# Tuning a nanobody against a bacterial DUF1330 protein

The target is a bacterial protein containing a DUF1330 domain, and the sequence used here may be just one domain of it.

Target sequence: MAKAYVVAMLKINDAQAMGPYMTAVETTVTDHGGRYLVRGGAQHYTEGDPNPVAVVLEFPDSDSAIEWKSSGAYQEILPFRLDNSEGPLVICDGV

Starting nanobody (VHH): DVQLVESGGGSVQAGGSLRLSCAASGRTSSIQAMAWFRQAPGKEREFVVAITLSWGYISYADSVKGRFTISVDNAKDTVYLQMNSLKPEDTAVYYCAAARGGFLFPDDFVYWGLGTQVTVSS

In silico complex, binder last:
Amino acid sequence: MAKAYVVAMLKINDAQAMGPYMTAVETTVTDHGGRYLVRGGAQHYTEGDPNPVAVVLEFPDSDSAIEWKSSGAYQEILPFRLDNSEGPLVICDGV
Amino acid sequence: DVQLVESGGGSVQAGGSLRLSCAASGRTSSIQAMAWFRQAPGKEREFVVAITLSWGYISYADSVKGRFTISVDNAKDTVYLQMNSLKPEDTAVYYCAAARGGFLFPDDFVYWGLGTQVTVSS
Repeated sequence: MAKAYVVAMLKINDAQAMGPYMTAVETTVTDHGGRYLVRGGAQHYTEGDPNPVAVVLEFPDSDSAIEWKSSGAYQEILPFRLDNSEGPLVICDGV
Repeated sequence: DVQLVESGGGSVQAGGSLRLSCAASGRTSSIQAMAWFRQAPGKEREFVVAITLSWGYISYADSVKGRFTISVDNAKDTVYLQMNSLKPEDTAVYYCAAARGGFLFPDDFVYWGLGTQVTVSS
């Protein structure tokens, strides 16, 4: 079965206002079988002027990733990210 | 690789202040977060404060909030800890740590200094 990945490139506009999201987000991910592969690591090469904070999550399958994204626990904290950051986020299949 | 060297430790009376420094050298472009931890005699090492270098998120342990302030130089290879209103329970070896991740997860802190002693007398 193919794993699924959340891939994001974020610009954080208010670091301290992100606090509630940062405090709770990892638990929401692990409760759905996910894990962080990249969490703001150094960008050693860039094209197209990407946002500075890269995130990659791995989930066991796309259903798990979608369940995480729509979960009550995640939805409660999501506004802290949306209100205080910007940038693309996608959930896609691995190979 | 990355080396971390702390300085600025010493002895001070309760209510006093100290400022710690931690200089990073080597492959510092990989560092995305820096932190201070401390260990008192007979106790486990405990988190004090950390900062993400790329986006400026800071997390303080409750026991030091309002008294300690972390800051970073413009080159982002030296971190400072301003410690005010010091108490005898702040007595510990203070360790600088660094992570390649930018999200302050404890398991990401893989680079450690040798520590600097802080002693607060009553």

Numbering is sequential along each chain, with no antibody scheme. Every structure and binding outcome here is a computational prediction, not a measurement.

The site on the target spans a helical face from Ala15 to Glu26, the strand residues Tyr36, Arg39, Val53 and Val55, and loop residues including Ile12 and Gly40 through His44. The nanobody's CDR2 meets the helical face, where Trp55 lies against the target's Ile12, Ala15, Met18, Met22 and Val53. CDR3 gathers around the target's Arg39, and CDR1 reaches the loop beyond it.

Each step mutates the parent sequence, the best design up to that point, and is compared with it.

## Ser54→Leu/Ile58→Ser/Phe105→Trp

The calculation disfavors these changes to CDR2 and CDR3. In the parent, Ser54 grazes the target's Val53, the Ile58 backbone hydrogen-bonds to its Gln16, and Phe105 rests against its Glu26, Tyr36 and Arg39. The variant has no reliable pose, so the cost cannot be traced to one mutation.

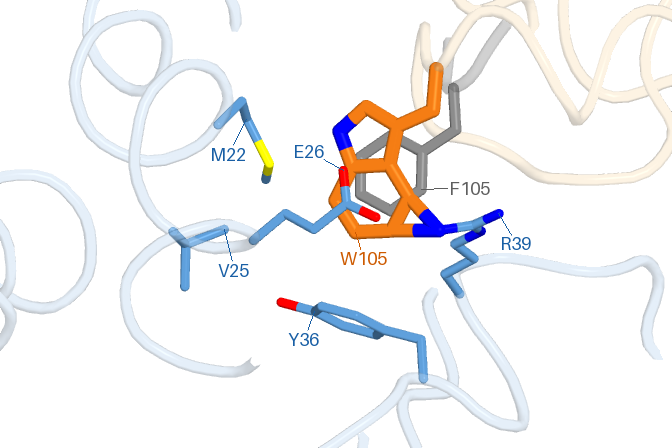
Phe105→Trp near the target's Glu26, Tyr36 and Arg39, with the old side chain gray, the new one orange and target residues blue. Each close-up shows one of several predicted models, with close polar atoms joined by dashes; the text goes by what most predictions agree on, which may be fewer bonds.

## Ser54→Val/Gly56→Gln/Tyr57→Asn

This CDR2 trio is strongly disfavored, and the model cannot place it with confidence. The parent's Tyr57 covers the target's Ala15, Gly19 and Met22, while Gly56 skims Ala15 and Gln16. Glycine and alanine leave a flat patch on a helix that suits a ring, so the small, polar asparagine may be part of the trouble.

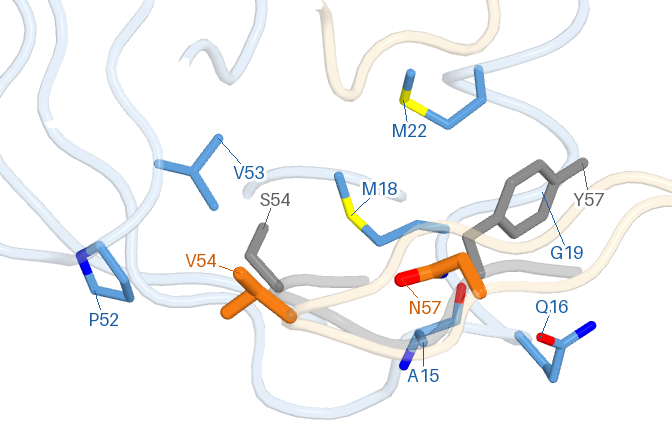
Tyr57→Asn and Ser54→Val, overlaid on the parent's pose, near the target's Ala15, Gly19, Met22 and Val53.

## Phe105→Leu

Leucine at this CDR3 position is neither favored nor disfavored. It keeps the contact with the target's Arg39 but gives up Glu26 and Tyr36, suggesting that the ring's extra reach adds little. The parent stays.

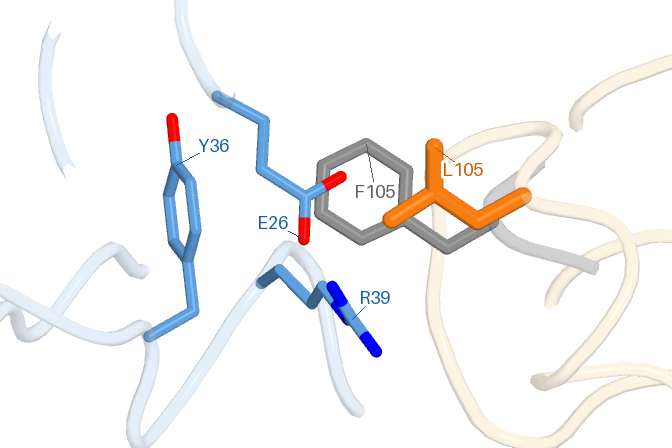
Phe105→Leu beside the target's Glu26, Tyr36 and Arg39.

## Gly56→Ala/Phe103→Leu/Phe105→Ile

The calculation strongly disfavors this combination, and no dependable pose emerges. In the parent, Phe103 of CDR3 sits among the target's Met22, Tyr36, Arg39, Val53 and Val55, a largely hydrophobic pocket. Leucine may fill it poorly, though the added methyl at 56 and the branched residue at 105 could also contribute.

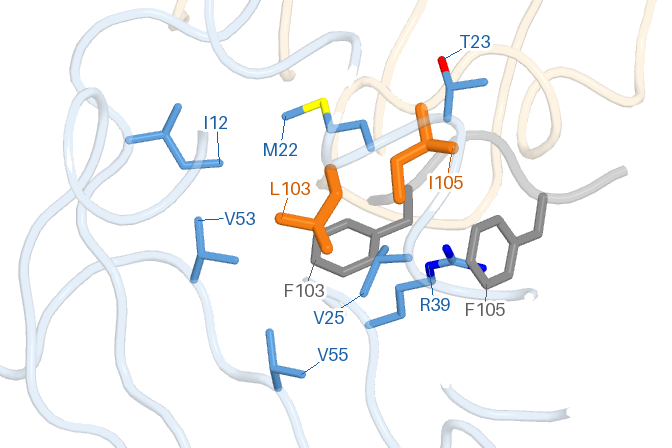
Phe103→Leu and Phe105→Ile with the target's Met22, Arg39, Val53 and Val55.

## Gly56→Asp/Phe103→Gly/Phe105→Tyr

These mutations are heavily disfavored, leaving the binding mode unresolved. Glycine at 103 removes the ring from the pocket entirely, aspartate brings a charge near the target's helix, and tyrosine adds a hydroxyl at 105. The empty pocket is a plausible cause, but it is not tested alone.

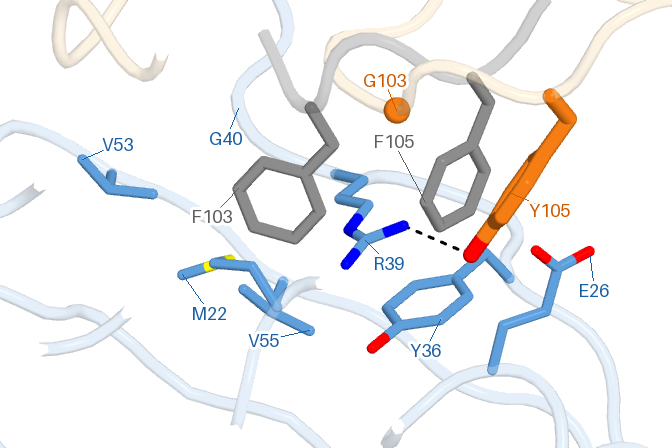
Phe105→Tyr and Phe103→Gly near the target's Met22, Glu26, Tyr36 and Arg39.

## Gln32→Tyr/Arg100→Ile/Gly102→Asn

Changing CDR1 and CDR3 this way is strongly disfavored, with no trustworthy complex predicted. The parent's Gln32 lies against the target's Gly41 and Ala42, and Arg100 brushes the same loop. Gly102 makes backbone-to-backbone hydrogen bonds with the target's Arg39 and Gly40, a close approach that may leave little room for a side chain.

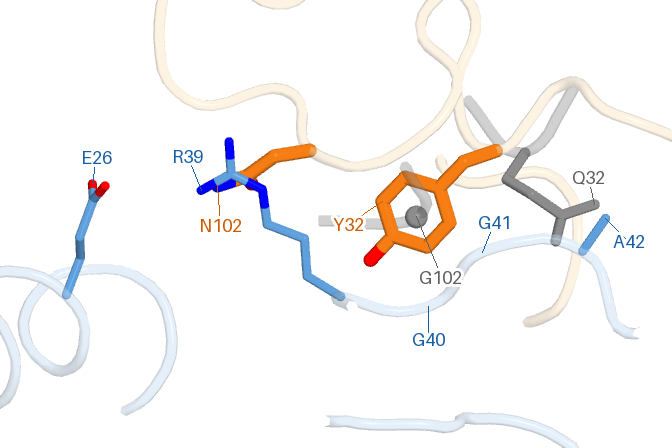
Gln32→Tyr and Gly102→Asn, superimposed on the parent's pose, beside the target's Arg39, Gly40, Gly41 and Ala42.

## Phe103→Gln

Glutamine here is sharply disfavored. This mutation alone is enough to lose a well-defined pose, probably because a flexible, polar amide is a poor substitute for a ring against the target's methionine and valines.

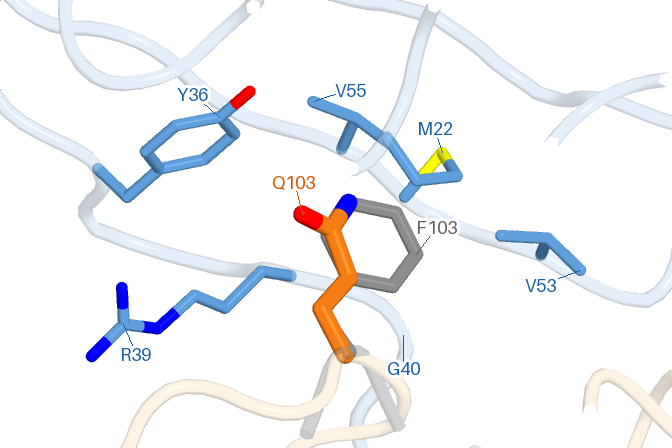
Phe103→Gln among the target's Met22, Tyr36, Arg39, Val53 and Val55.

## Phe103→Val

Valine is also disfavored, though less severely. The nanobody still docks, and Val103 touches the target's Met22 and Arg39 but no longer Tyr36, Val53 or Val55. It seems to have suitable chemistry and too little reach.

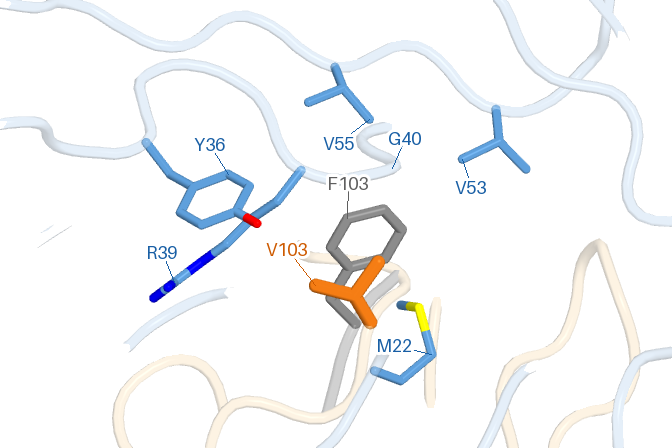
Phe103→Val with the target's Met22, Tyr36, Arg39, Val53 and Val55.

## Phe105→Trp

The calculation is indifferent to tryptophan alone, and the parent is kept. The larger ring meets the same target residues, Glu26, Tyr36 and Arg39, while the nanobody's Tyr57 loses touch with the target's Met22. The first step's penalty therefore probably involves its CDR2 mutations.

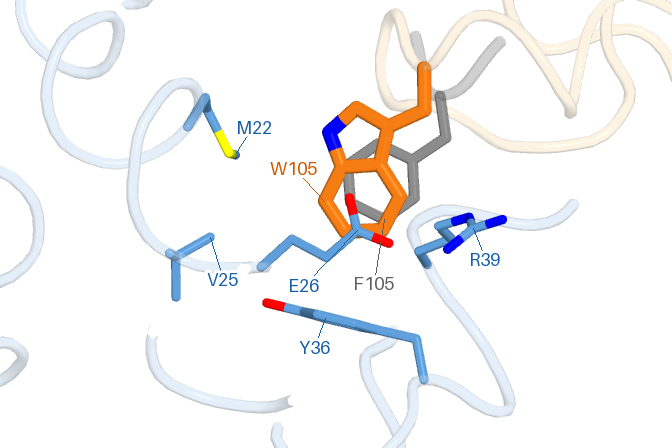
Phe105→Trp next to the target's Glu26, Tyr36 and Arg39.

## Phe103→His

Histidine is strongly disfavored and yields no convincing pose. It is aromatic, but smaller and much more polar than phenylalanine. Together with glutamine and valine, it suggests that the pocket needs both bulk and hydrophobicity.

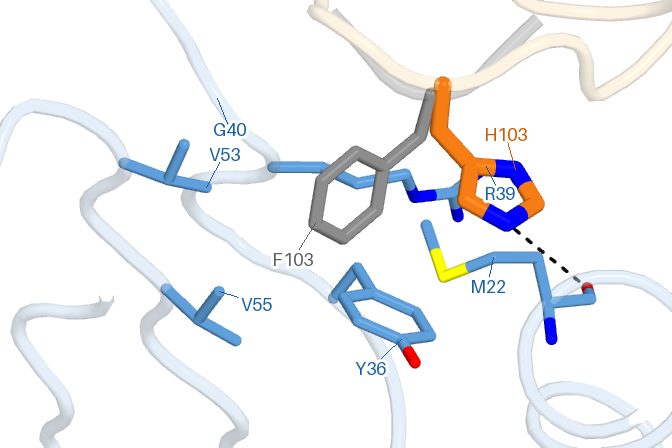
Phe103→His near the target's Met22, Tyr36, Val53 and Val55.

## Ser30→Lys/Tyr57→Ile/Phe103→Val

This set, spread over all three CDRs, is heavily disfavored, and its placement is uncertain. Valine at 103 is less damaging alone, so the other changes probably add to the cost. Ile57 removes the ring from the target's helix, and Lys30 puts a long, charged chain where serine only brushed the target's Ala42 and His44.

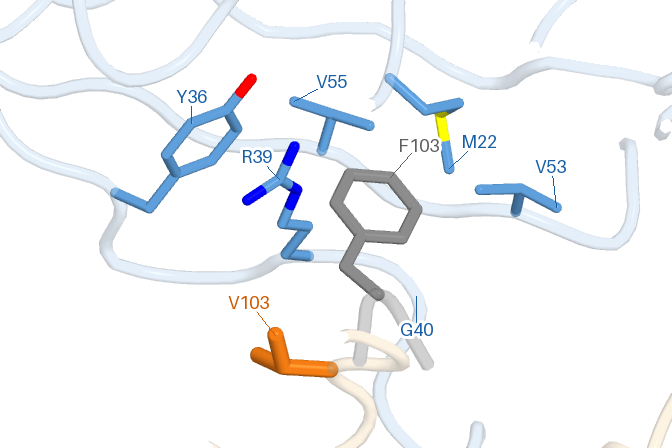
Phe103→Val beside the target's Met22, Tyr36 and Arg39.

## Ile58→Thr

This CDR2 mutation comes out about even, so it is not carried forward. Isoleucine hydrogen-bonds to the target's Gln16 through its backbone, and threonine also bonds to Gln16, which may explain the tolerance. The nanobody's Tyr57 again slips away from the target's Met22.

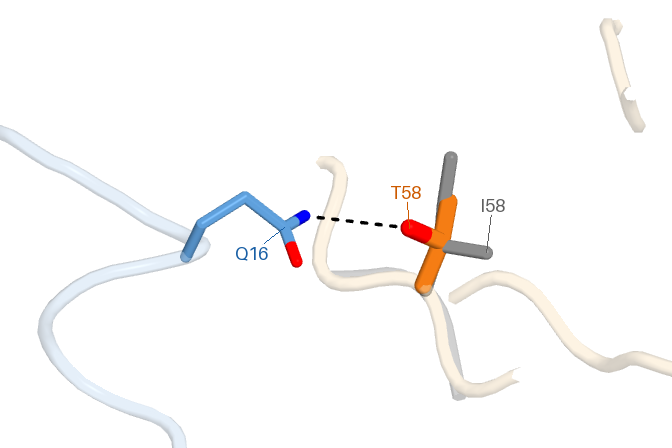
Ile58→Thr with the target's Gln16.

## Gly101→Ala

Alanine at this CDR3 position is favored by the calculation and joins the parent sequence. Glycine only grazed the target's Arg39 and Gly40, whereas alanine sits against Arg39. The methyl may fill a small gap or steady the loop, and the gain comes even though Phe103 loses contact with the target's Val55.

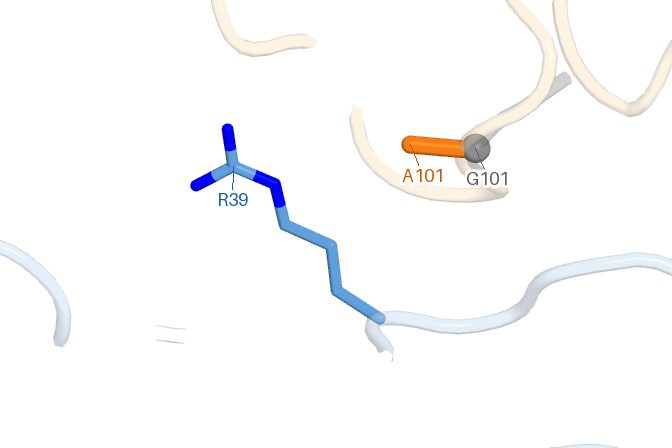
Gly101→Ala beside the target's Arg39.

## Ser30→Asp/Tyr57→Ser/Ala101→Phe

Against the new parent, these mutations are strongly disfavored and give no settled pose. Ser57 removes the ring now lying over the target's Ala15, Gln16 and Gly19, Phe101 adds bulk beside its Arg39, and Asp30 brings a charge to CDR1. Any of them could be responsible.

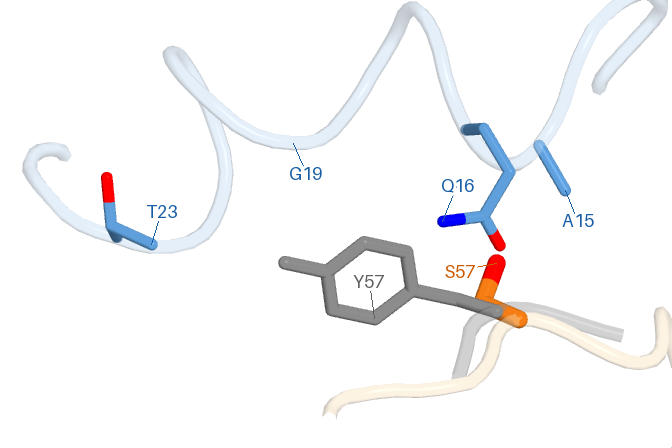
Tyr57→Ser, placed on the parent's pose, near the target's Ala15, Gln16, Gly19 and Thr23.

## Ala101→Tyr

Tyrosine is strongly disfavored. It still touches the target's Arg39, and the nanobody's Phe103 even gains contact with the target's Gly40 and Val55, so the contacts do not explain the result. Perhaps a position that accommodates a methyl is strained by a ring.

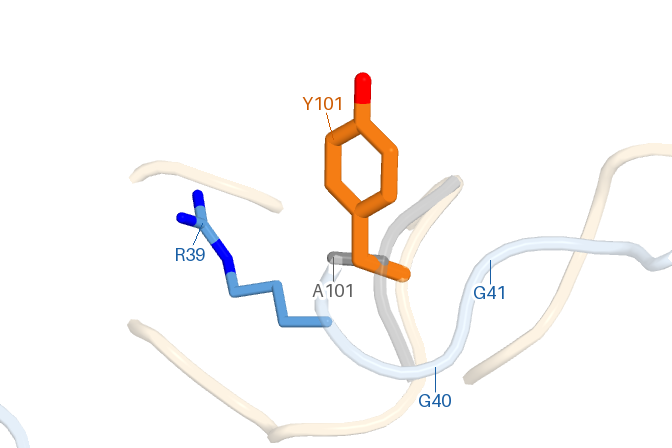
Ala101→Tyr with the target's Arg39, Gly40 and Gly41.

## Ser29→Phe/Phe105→Thr/Asp107→Ser

The calculation favors this trio, which is carried forward. In CDR1, Ser29 only skimmed the target's Ala42, while Phe29 spreads across Ala42, Gln43 and His44. In CDR3, Thr105 gives up the target's Glu26 and Tyr36 but stays against Arg39 and adds a hydrogen bond to it. Ser107 lightly touches that arginine, where aspartate had no steady contact. The broader loop coverage and the new bond are both plausible contributors, but neither is isolated.

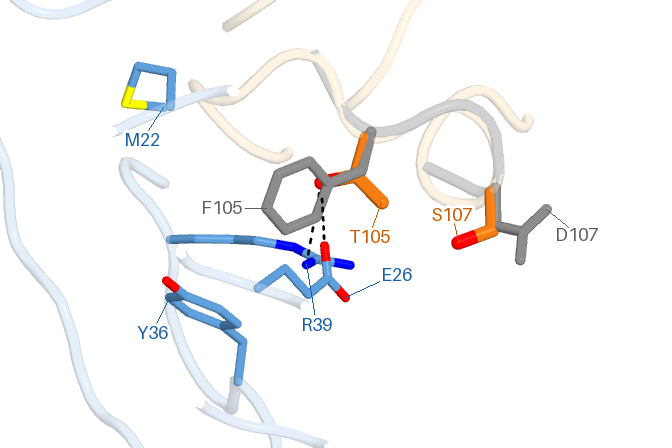
Phe105→Thr and Asp107→Ser near the target's Glu26, Tyr36 and Arg39.

## Gly56→Ser/Phe103→Leu/Asp108→Gly

This combination is heavily disfavored, and no credible pose remains. Gly108 removes CDR3's salt bridge to the target's Arg39, Leu103 replaces the ring that meets its Met22, Tyr36 and Arg39, and Ser56 adds a side chain near its helix. Their separate costs are unknown.

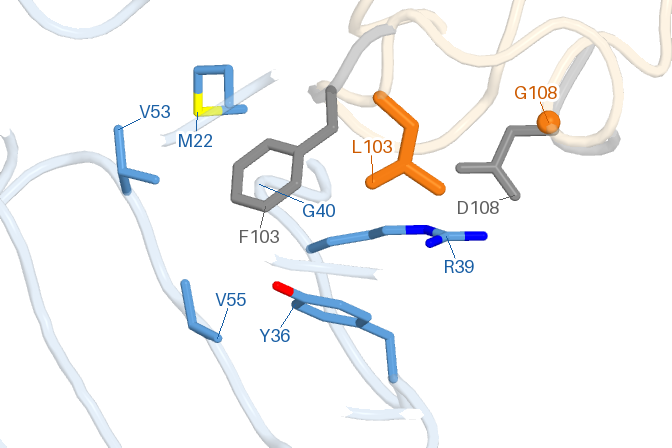
Phe103→Leu and Asp108→Gly, overlaid on the parent's pose, with the target's Met22, Tyr36 and Arg39.

## What this target wants

The best design carries Ser29→Phe/Gly101→Ala/Phe105→Thr/Asp107→Ser. The calculation strongly favors it over the start, and its predicted interface is moderately confident.

Final nanobody: DVQLVESGGGSVQAGGSLRLSCAASGRTFSIQAMAWFRQAPGKEREFVVAITLSWGYISYADSVKGRFTISVDNAKDTVYLQMNSLKPEDTAVYYCAAARAGFLTPSDFVYWGLGTQVTVSS

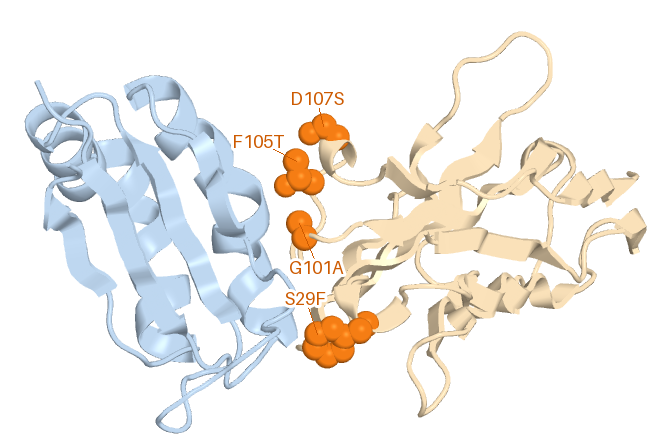
The final complex, with the target pale blue, the nanobody pale orange and side chains that differ from the start as orange spheres.

The predictions favor a CDR3 built around the target's Arg39: a small alanine at 101, backbone hydrogen bonds from Gly102, a salt bridge from Asp108 and a hydrogen bond from Thr105, although leucine and tryptophan are also tolerated at 105. The clearest preference is for a large hydrophobic ring at 103, with phenylalanine against the target's Met22, Tyr36 and Arg39.

On either side, the favored design uses aromatic residues, with Trp55 and Tyr57 on the target's helical face and Phe29 joining Gln32 along its loop. Trp55 is never varied, and the support for Phe29, Gln32, Gly56, Tyr57, Gly102, Thr105 and Asp108 comes only from combined mutations.

The predictions argue against smaller or polar residues at 103 and a bulky ring at 101. More tentatively, they discourage replacing Gly56, Tyr57 or Gly102, or giving up the salt bridge.